# Substitutions in a nanobody against a bacterial DM2 domain-containing protein

The target was a bacterial DM2 domain-containing protein.

Target sequence: MAKKSTTSTTRKPNAALMKPVQPDEALAKIVGSTPLPRGELTKKLWDYIKKHKLQDETKKTNINADENLKVVFGGKKQVTMFEMTKLVSGHVK

Starting nanobody, numbered sequentially rather than by an antibody scheme: QLQLVESGGGLVQPGGSLRLSCEASGFTVDDYAMAWYRQAPGKQRELVAFIFIGDHTIYADSVKGRFTISRDNAKNTVYLQMNSLRPEDTAIYYCAKSSDLDEDPDGIYWGKGTPVTVSS

Here is the predicted structure of the unmutated complex.
Amino acid sequence: MAKKSTTSTTRKPNAALMKPVQPDEALAKIVGSTPLPRGELTKKLWDYIKKHKLQDETKKTNINADENLKVVFGGKKQVTMFEMTKLVSGHVK
Amino acid sequence: QLQLVESGGGLVQPGGSLRLSCEASGFTVDDYAMAWYRQAPGKQRELVAFIFIGDHTIYADSVKGRFTISRDNAKNTVYLQMNSLRPEDTAIYYCAKSSDLDEDPDGIYWGKGTPVTVSS
């Protein structure tokens, strides 16, 4: 009997995405100090960015740092959305 | 060795639909931010749709309500469903992946692109 051809990528629901993560002190100024799932963290991060108009008007893939985000961005004034997701991930436990 | 292979582009009439696919290898698409960008002749490459870890999505204003980014865990593939296409959507569409956590934070890995032409 032939095996199913489901041996491609071993994609399963990523339970780690549902697990609450703990923002550190710097990130907590943006998303709060309460542990939260990555989806909620992302939502709060974007709520903050929109509220403070931090998305660059010319190159909308870039985020401009205010004083709070600058700490999370390691001192950088502007990062791309991809860089932001990596930097934010370094500020959770 | 990372690879992003885009497909699904082509010629379509205004008002039509296309679904672009971006099959990834060498990493798991659910563990990274992924995006679709486009570049029309003579213009800068611009964001079309972005899907974050945790599946929060962001769209360019020009495509909001018409385009949908999604992923299929079983196929390690990111999609861009494009509905109600307009001539101004004509561009080369690129799939993009963020860097790993331990790599250069500026890094973006780009696919080779798939052309989309919307013309009557």
């Amino acid at each position: 009997m032939a095996k199913k051809s489901t041996t491609s990528t071993t994609r399963k629901p990523n339970a780690a995405l549902m697990k609450p993560v703990q923002p550190d002190e710097a990130l907590a100024k943006i998303v709060g100090s309460t542990p939260l799932p990555r989806g909620e963290l992302t939502k709060k991060l974007w709520d903050y960015i929109k509220k403070h108009k931090l998305q660059d008007e010319t190159k909308k893939t870039n985020i401009n740092a205010d004083e709070n985000l600058k700490v999370v961005f390691g001192g950088k004034k502007q990062v791309t959305m991809f860089e932001m997701t990596k930097l934010v991930s370094g500020h959770v436990k | 060795q990372l690879q992003l292979v885009e497909s699904g582009g082509g010629l379509v009439q205004p008002g039509g639909s296309l679904r672009l696919s971006c099959e990834a290898s060498g990493f798991t698409v659910d563990d990274y931010a992924m995006a679709w960008y486009r570049q029309a002749p003579g213009k800068q490459r611009e964001l079309v749709a972005f899907i974050f870890i945790g599946d929060h999505t962001i769209y360019a204003d020009s495509v909001k309500g018409r385009f949908t980014i999604s992923r299929d865990n079983a196929k390690n593939t990111v999609y861009l469903q494009m509905n109600s296409l307009r001539p101004e959507d004509t561009a080369i569409y690129y799939c993009a992946k963020s860097s790993d956590l331990d790599e250069d934070p500026d890094g973006i890995y780009w696919g080779k692109g798939t052309p989309v032409t919307v013309s009557s």

All structures and effects described here were predicted by computation, and none was measured in an assay.

## Round 1: Phe52→His + Ala96→Ile

In the starting nanobody, CDR2 residue Phe52 lay against target Thr42, Trp46 and Met84, and CDR3 residue Ala96 against target Phe82. The predicted effect was negative, so the starting sequence remained the working design. No reliable binding mode emerged. Histidine may have been too polar for this largely nonpolar patch, or isoleucine too bulky beside target Phe82.

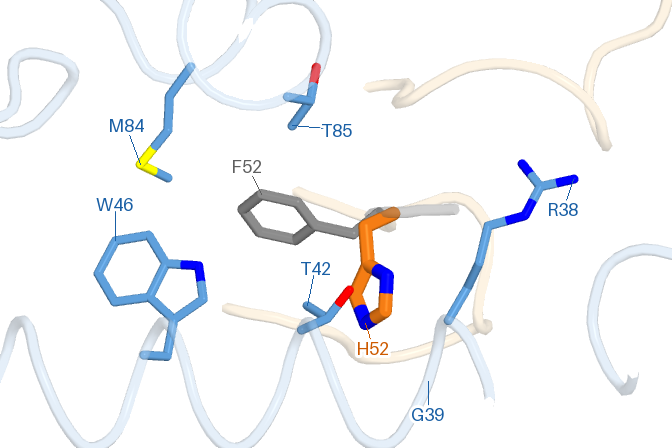
Phe52→His overlaid on the earlier pose near target Thr42, Trp46 and Met84, with the old side chain gray, the new one orange and target residues blue. In every panel, a dashed line is a polar contact in that particular model; the text counts only contacts that most of the models share.

## Round 2: Asp102→Glu + Asp106→Ser

Neither of these CDR3 aspartates touched the target consistently. Replacing them had a negative predicted effect, and the pair was dropped. The variant could not be placed with confidence, and the contacts offered no explanation.

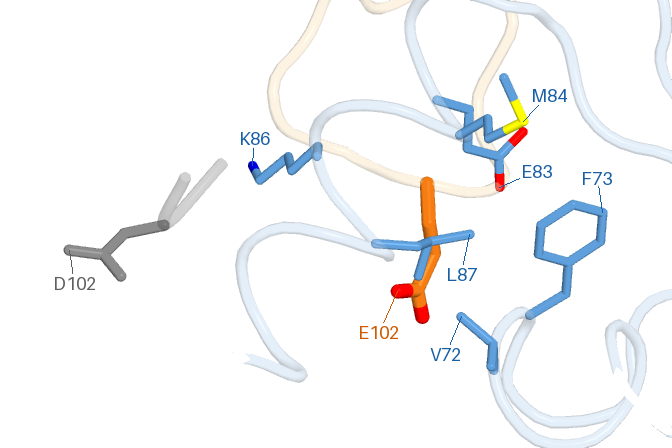
Asp102→Glu overlaid on the earlier pose, near target Glu83 and Lys86.

## Round 3: Ser98→Gly + Leu101→Asp

In CDR3, Ser98 rested on target Phe82 and Leu101 on target Ser89. The predicted effect was positive, and both substitutions entered the working design. The nanobody shifted, leaving Gly98 only grazing target Phe82 and Asp101 grazing target Lys86. In this pose, nanobody Asp102 formed a salt bridge with that lysine. A more flexible, more acidic loop may have settled better beside the positive charge, although neither substitution was tested alone.

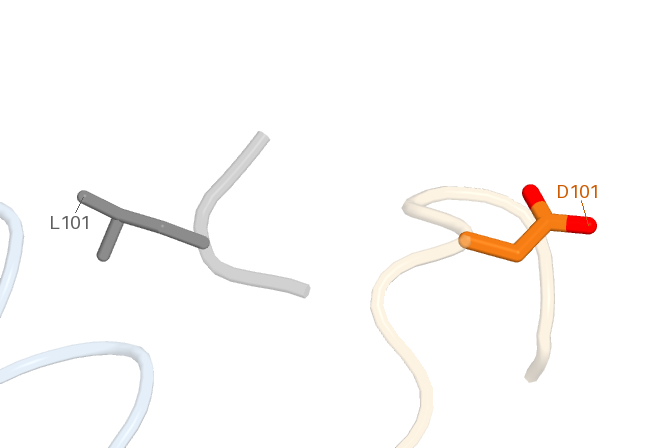
Leu101→Asp with the previous nanobody overlaid on the new pose and no target residue near enough to draw.

## Round 4: Ile58→Trp + Asp102→Trp

CDR2 residue Ile58 contacted target Trp46, while Asp102 paired with target Lys86. This combination was predicted to have a negative effect and was discarded. Trp58 lay against target Lys60, Thr61 and Met81 instead, and Trp102 hardly reached target Lys86. The new packing probably did not repay the loss of both the salt bridge and the original hydrophobic contact.

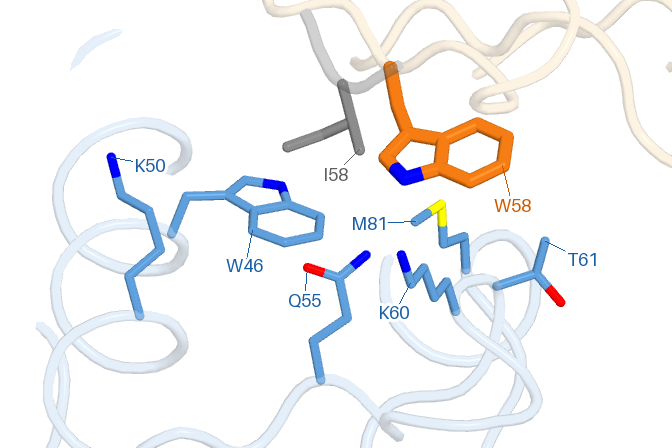
Ile58→Trp among target Trp46, Lys60, Thr61 and Met81.

## Round 5: Met34→Tyr + Phe50→Trp

Met34 in CDR1 brushed target Phe82, and Phe50 in CDR2 sat against target Met81 and Phe82. The predicted effect was negative, leaving the working design unchanged. Tyr34 made no lasting contact, while Trp50 kept both partners in a shifted pose. The larger rings may have displaced the nanobody without adding useful packing.

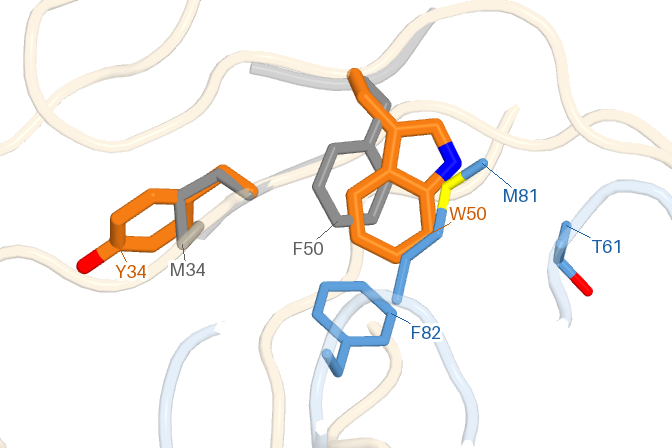
Phe50→Trp + Met34→Tyr near target Thr61, Met81 and Phe82, with the previous nanobody overlaid on the new pose.

## Round 6: Asp100→Trp + Ile108→Trp

Within CDR3, Asp100 made marginal contact with target Lys86, and Ile108 leaned on target Phe82. A strongly negative predicted effect ruled the pair out. The arrangement of the complex became uncertain. Crowding around target Phe82 and removal of an acidic group near the lysine were both plausible causes.

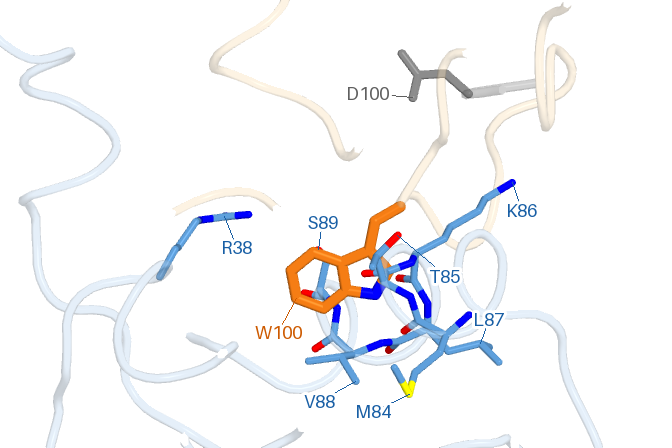
Asp100→Trp overlaid on the earlier pose, near target Arg38, Thr85, Lys86 and Ser89.

## Round 7: Ala96→Phe + Ile108→Leu

Nanobody Ala96 and Ile108 both bordered target Phe82. Their replacement had a large negative predicted effect and was not kept. No dependable pose was obtained. A phenyl ring at position 96 may have taken space needed by the target's own ring, although leucine's different branching could also have mattered.

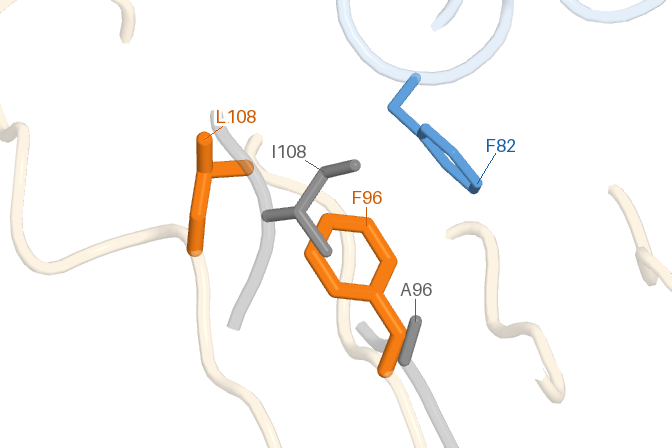
Ala96→Phe + Ile108→Leu beside target Phe82.

## Round 8: Ile58→Asn + Asp100→Leu

Ile58 lay on target Trp46, and Asp100 just reached target Lys86. The effect was predicted to be negative, and the working design stood. The variant's position on the target was unresolved. Asparagine would be expected to suit an indole face less well than isoleucine, and leucine offered no charge to complement the lysine.

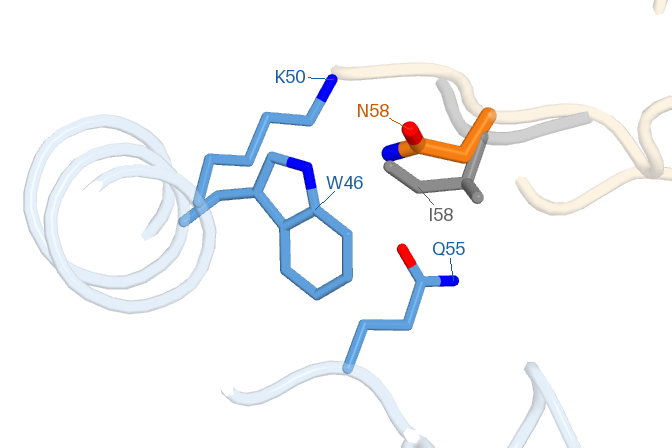
Ile58→Asn overlaid on the earlier pose, near target Trp46, Lys50 and Gln55.

## Round 9: Gly54→Phe + Ile58→Leu

In CDR2, Gly54 skimmed target Gly39, and Ile58 met target Trp46. The pair was set aside after a negative predicted effect. Without a trustworthy pose, the cause remained open. Two facing glycines may have left little room for a ring, or leucine may have fitted the tryptophan less closely.

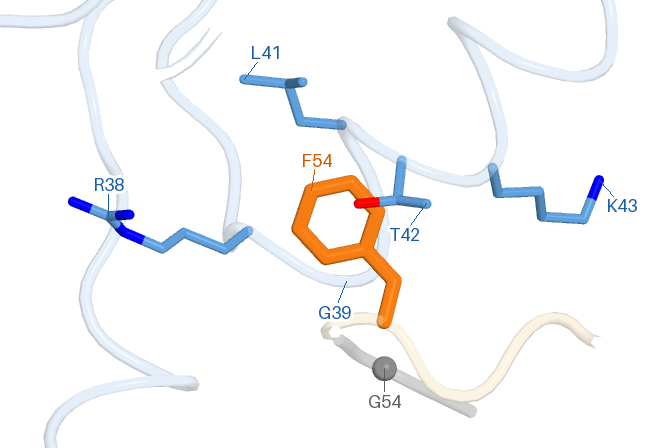
Gly54→Phe overlaid on the earlier pose, near target Arg38, Gly39 and Thr42.

## Round 10: Phe52→Leu + Lys97→Thr

Phe52 now contacted target Thr42, Trp46 and Thr85, while CDR3 residue Lys97 lightly touched target Phe82. The predicted effect was negative, and neither substitution was retained. As in round 1, a variant lacking Phe52 could not be positioned reliably. This suggested a need for the phenyl ring, although a second substitution was present each time.

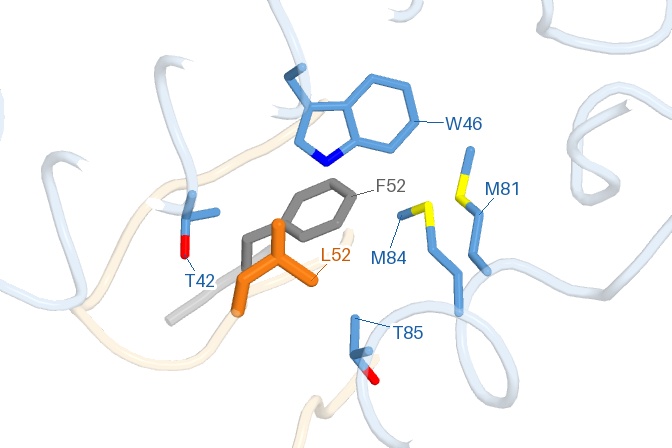
Phe52→Leu among target Thr42, Trp46, Met84 and Thr85.

## Round 11: Phe50→Met + His56→Phe

Phe50 covered target Met81 and Phe82, and His56, also in CDR2, touched only target Trp46. The predicted effect was strongly positive, making this variant the working design. Met50 kept the same partners, while Phe56 spread across target Thr42, Lys43 and Trp46. Contact with target Thr85 passed from nanobody Phe52 to Ile53, and Ala96 eased away from target Phe82. Broader nonpolar packing by Phe56 along the target helix was the likelier source of the gain, though this round did not isolate it.

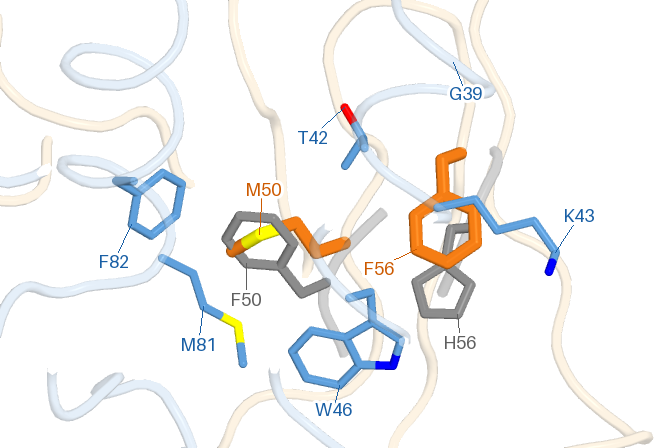
His56→Phe + Phe50→Met with target Thr42, Lys43, Trp46, Met81 and Phe82.

## Round 12: Met50→Phe + Asp100→Trp

Met50 rested against target Met81 and Phe82, with Asp100 at the edge of target Lys86. The predicted effect was large and negative, so the working design was kept. Phe50 met the same two residues, and Trp100 reached target Arg38, Thr85 and Ser89 in an altered pose. Ala96 regained target Phe82, but Ile53 left target Thr85, and Ser99 lost a backbone hydrogen bond to target Lys86. The tryptophan may have gained its contacts by pushing the nanobody out of a better position.

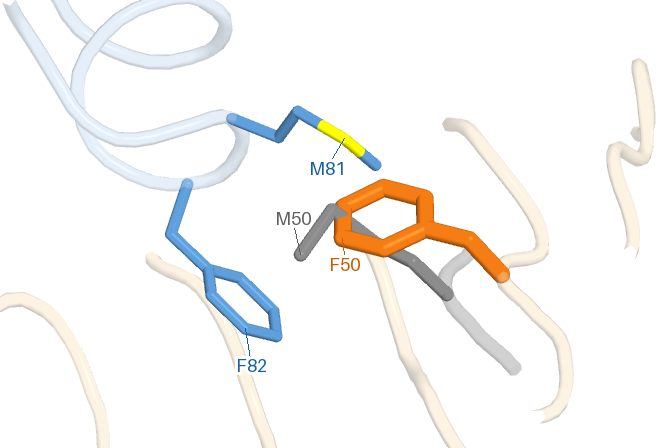
Met50→Phe beside target Met81 and Phe82.

## Round 13: Asp30→His + Met50→Phe

CDR1 residue Asp30 hydrogen-bonded to target Asn14 and lay against target Leu17, while Met50 contacted target Met81 and Phe82. The pair had a positive predicted effect and was carried forward. His30 only grazed target Leu17, Phe50 kept the methionine's partners, and Phe52 gained contact with target Met84. A rigid ring at position 50 may have fitted better, but the contacts did not explain any benefit from His30. Because round 12 shared Met50→Phe, the comparison pointed to Trp100 as the liability there.

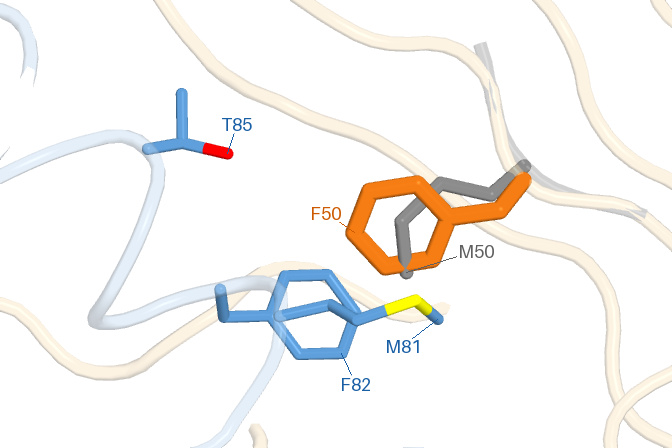
Met50→Phe with target Met81, Phe82 and Thr85.

## Round 14: Phe56→Ile + Asp100→Tyr

Phe56 spanned target Thr42, Lys43 and Trp46, and Asp100 sat just within reach of target Lys86. The variant was rejected for a strongly negative predicted effect. Ile56 retained all three partners, and Tyr100 met target Ser89. The pose moved, giving nanobody Phe50 and Phe52 extra contacts but separating Ile53 from target Thr85 and breaking the hydrogen bond from Ser99 to target Lys86. These losses echoed round 12, suggesting that a large ring at position 100 disturbed the fit.

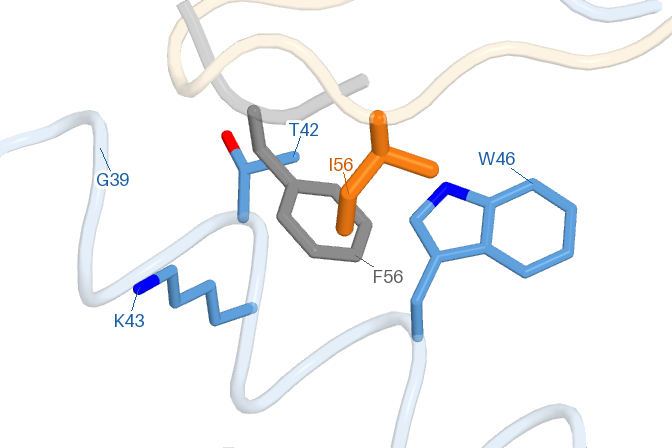
Phe56→Ile beside target Gly39, Thr42, Lys43 and Trp46.

## Round 15: Asp100→Ser + Pro105→Ala

In CDR3, Asp100 brushed target Lys86 and Pro105 rested on target Glu83. Here the predicted effect was negative, and both original residues stayed. Ser100 still grazed the lysine, but Ala105 had no stable contact. The nanobody's Ser99 hydrogen bond disappeared, as did a potentially repulsive approach of Asp106 to target Glu83. Losing proline's rigidity or aspartate's charge may have loosened the loop enough to outweigh that relief.

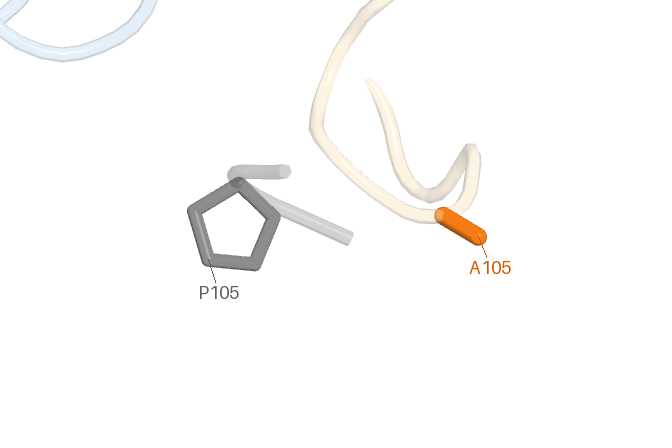
Pro105→Ala with the previous nanobody overlaid on the new pose and no target residue within drawing range.

## Round 16: Ile58→Leu + Gly98→Ala

Ile58 bridged target Trp46 and Met81, while Gly98 scarcely met target Phe82. The predicted effect was strongly negative, and the pair was dropped. Leu58 kept only the tryptophan contact, and Ala98 pressed against target Phe82. Phe52 exchanged target Met84 for target Thr85, which Ile53 no longer contacted. Moving one methyl group and adding another apparently sufficed to upset a closely fitted surface.

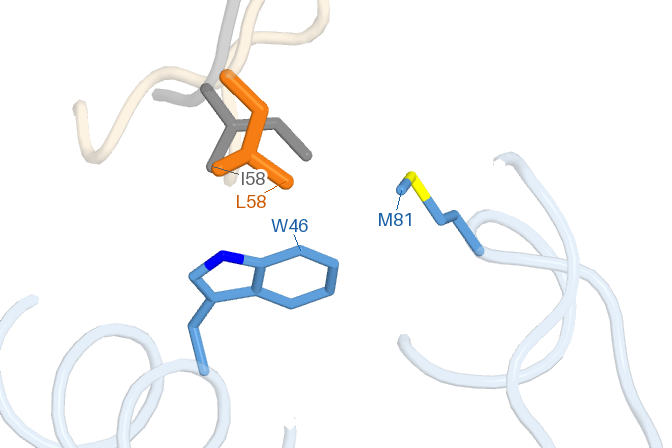
Ile58→Leu beside target Trp46 and Met81.

## Round 17: Phe50→Ser + Ala96→Ile

Phe50 lay across target Met81 and Phe82, and Ala96 lightly touched the latter. A large negative predicted effect left the working design in place. Ser50 hardly reached either partner, although Ile96 made firm contact with target Phe82. Phe52 traded target Met84 for target Trp46 and Met81, and nanobody Ala33 and Ile53 both lost target Thr85. Serine probably left a gap in the hydrophobic center that isoleucine could not fill.

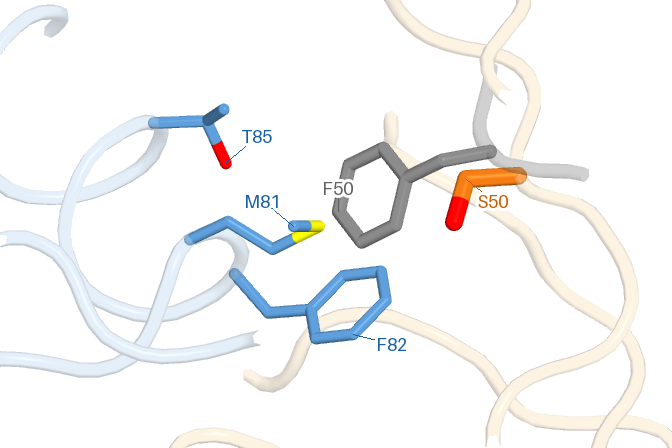
Phe50→Ser with target Met81, Phe82 and Thr85.

## Round 18: Ala33→Pro + Phe56→Tyr

CDR1 residue Ala33 touched target Phe82 and Thr85, and Phe56 covered target Thr42, Lys43 and Trp46. The effect was predicted to be strongly negative, and the variant was discarded. Both new residues kept those partners, while Phe52 gained target Trp46 and Ala35 lost target Phe82. These modest changes did not explain so large an effect. Proline may have strained the backbone, or the tyrosine hydroxyl may have been poorly accommodated.

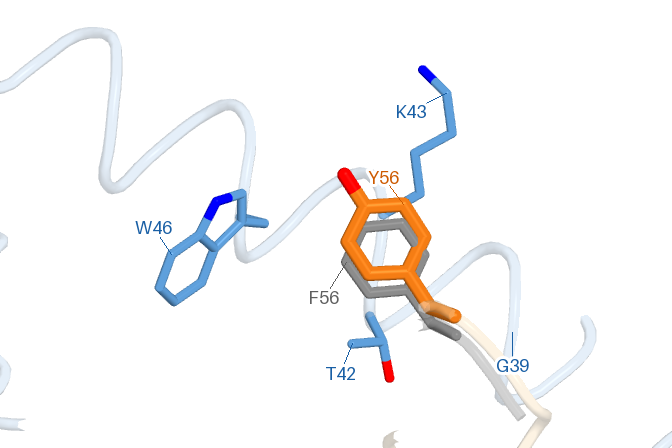
Phe56→Tyr beside target Gly39, Thr42, Lys43 and Trp46.

## Round 19: Phe56→His + Gly107→Lys

Phe56 contacted target Thr42, Lys43 and Trp46, whereas Gly107 in CDR3 had no regular partner. This pair gave a large negative predicted effect and was not adopted. His56 lost target Lys43, and Lys107 found no consistent contact. Ile53 gained a backbone hydrogen bond to target Thr42, Ala96 met target Phe82, and Asp102 formed a salt bridge with target Lys86, but nanobody Ser99 lost its hydrogen bond. Together with round 11, this supported phenylalanine over histidine at position 56, although replacing the glycine could also have distorted CDR3.

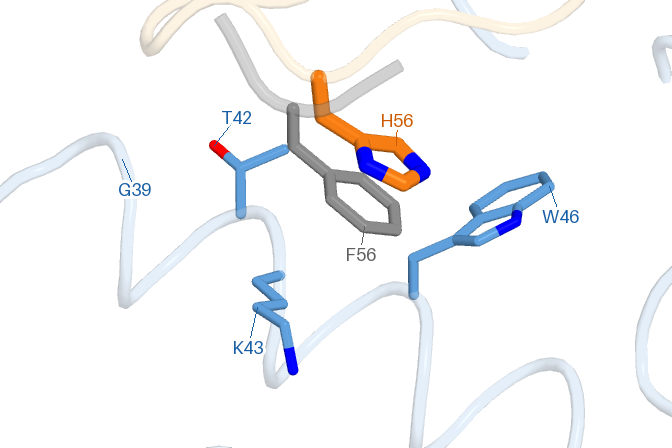
Phe56→His beside target Gly39, Thr42, Lys43 and Trp46.

## Asp30→His + His56→Phe + Ser98→Gly + Leu101→Asp

The working design from round 13 was the best overall. Its four net substitutions had a strongly positive predicted effect relative to the start, and its interface was modelled with confidence.

Final sequence: QLQLVESGGGLVQPGGSLRLSCEASGFTVHDYAMAWYRQAPGKQRELVAFIFIGDFTIYADSVKGRFTISRDNAKNTVYLQMNSLRPEDTAIYYCAKGSDDDEDPDGIYWGKGTPVTVSS

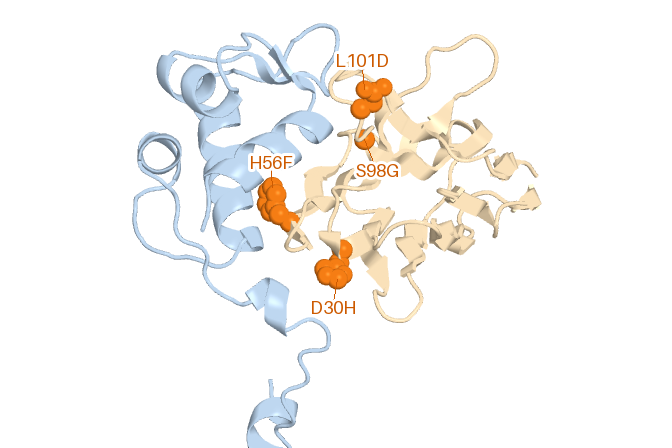
The final complex, with the target pale blue, the nanobody pale orange and side chains differing from the start shown as orange spheres.

The predictions favored a closely fitted hydrophobic surface over two helical patches of the target. At target Met81 and Phe82, this meant a large nonpolar residue at nanobody position 50, where phenylalanine or methionine served but variants with serine or tryptophan lost ground. Small Ala33 and Ala35, Ile108 and framework Tyr37 surrounded target Phe82, with Ala96 and Gly98 apparently leaving it room. Framework Leu47 added contact with target Thr61.

At target Thr42, Lys43 and Trp46, the preferred partner was nanobody Phe56, ahead of histidine, isoleucine or tyrosine. Aromatic Phe52 and the β-branched Ile53 and Ile58 linked the two patches. Near target Lys86, the predictions favored an acidic CDR3 that retained Asp100, Pro105 and the Ser99 backbone hydrogen bond.

Because substitutions always came in pairs, these preferences remained inferences. They argued against added bulk at nanobody positions 96, 98 and 100, against polar replacements for the hydrophobic CDR2 residues, and against treating leucine as interchangeable with isoleucine. Extra contacts did not improve predicted binding when they came at the cost of this fit.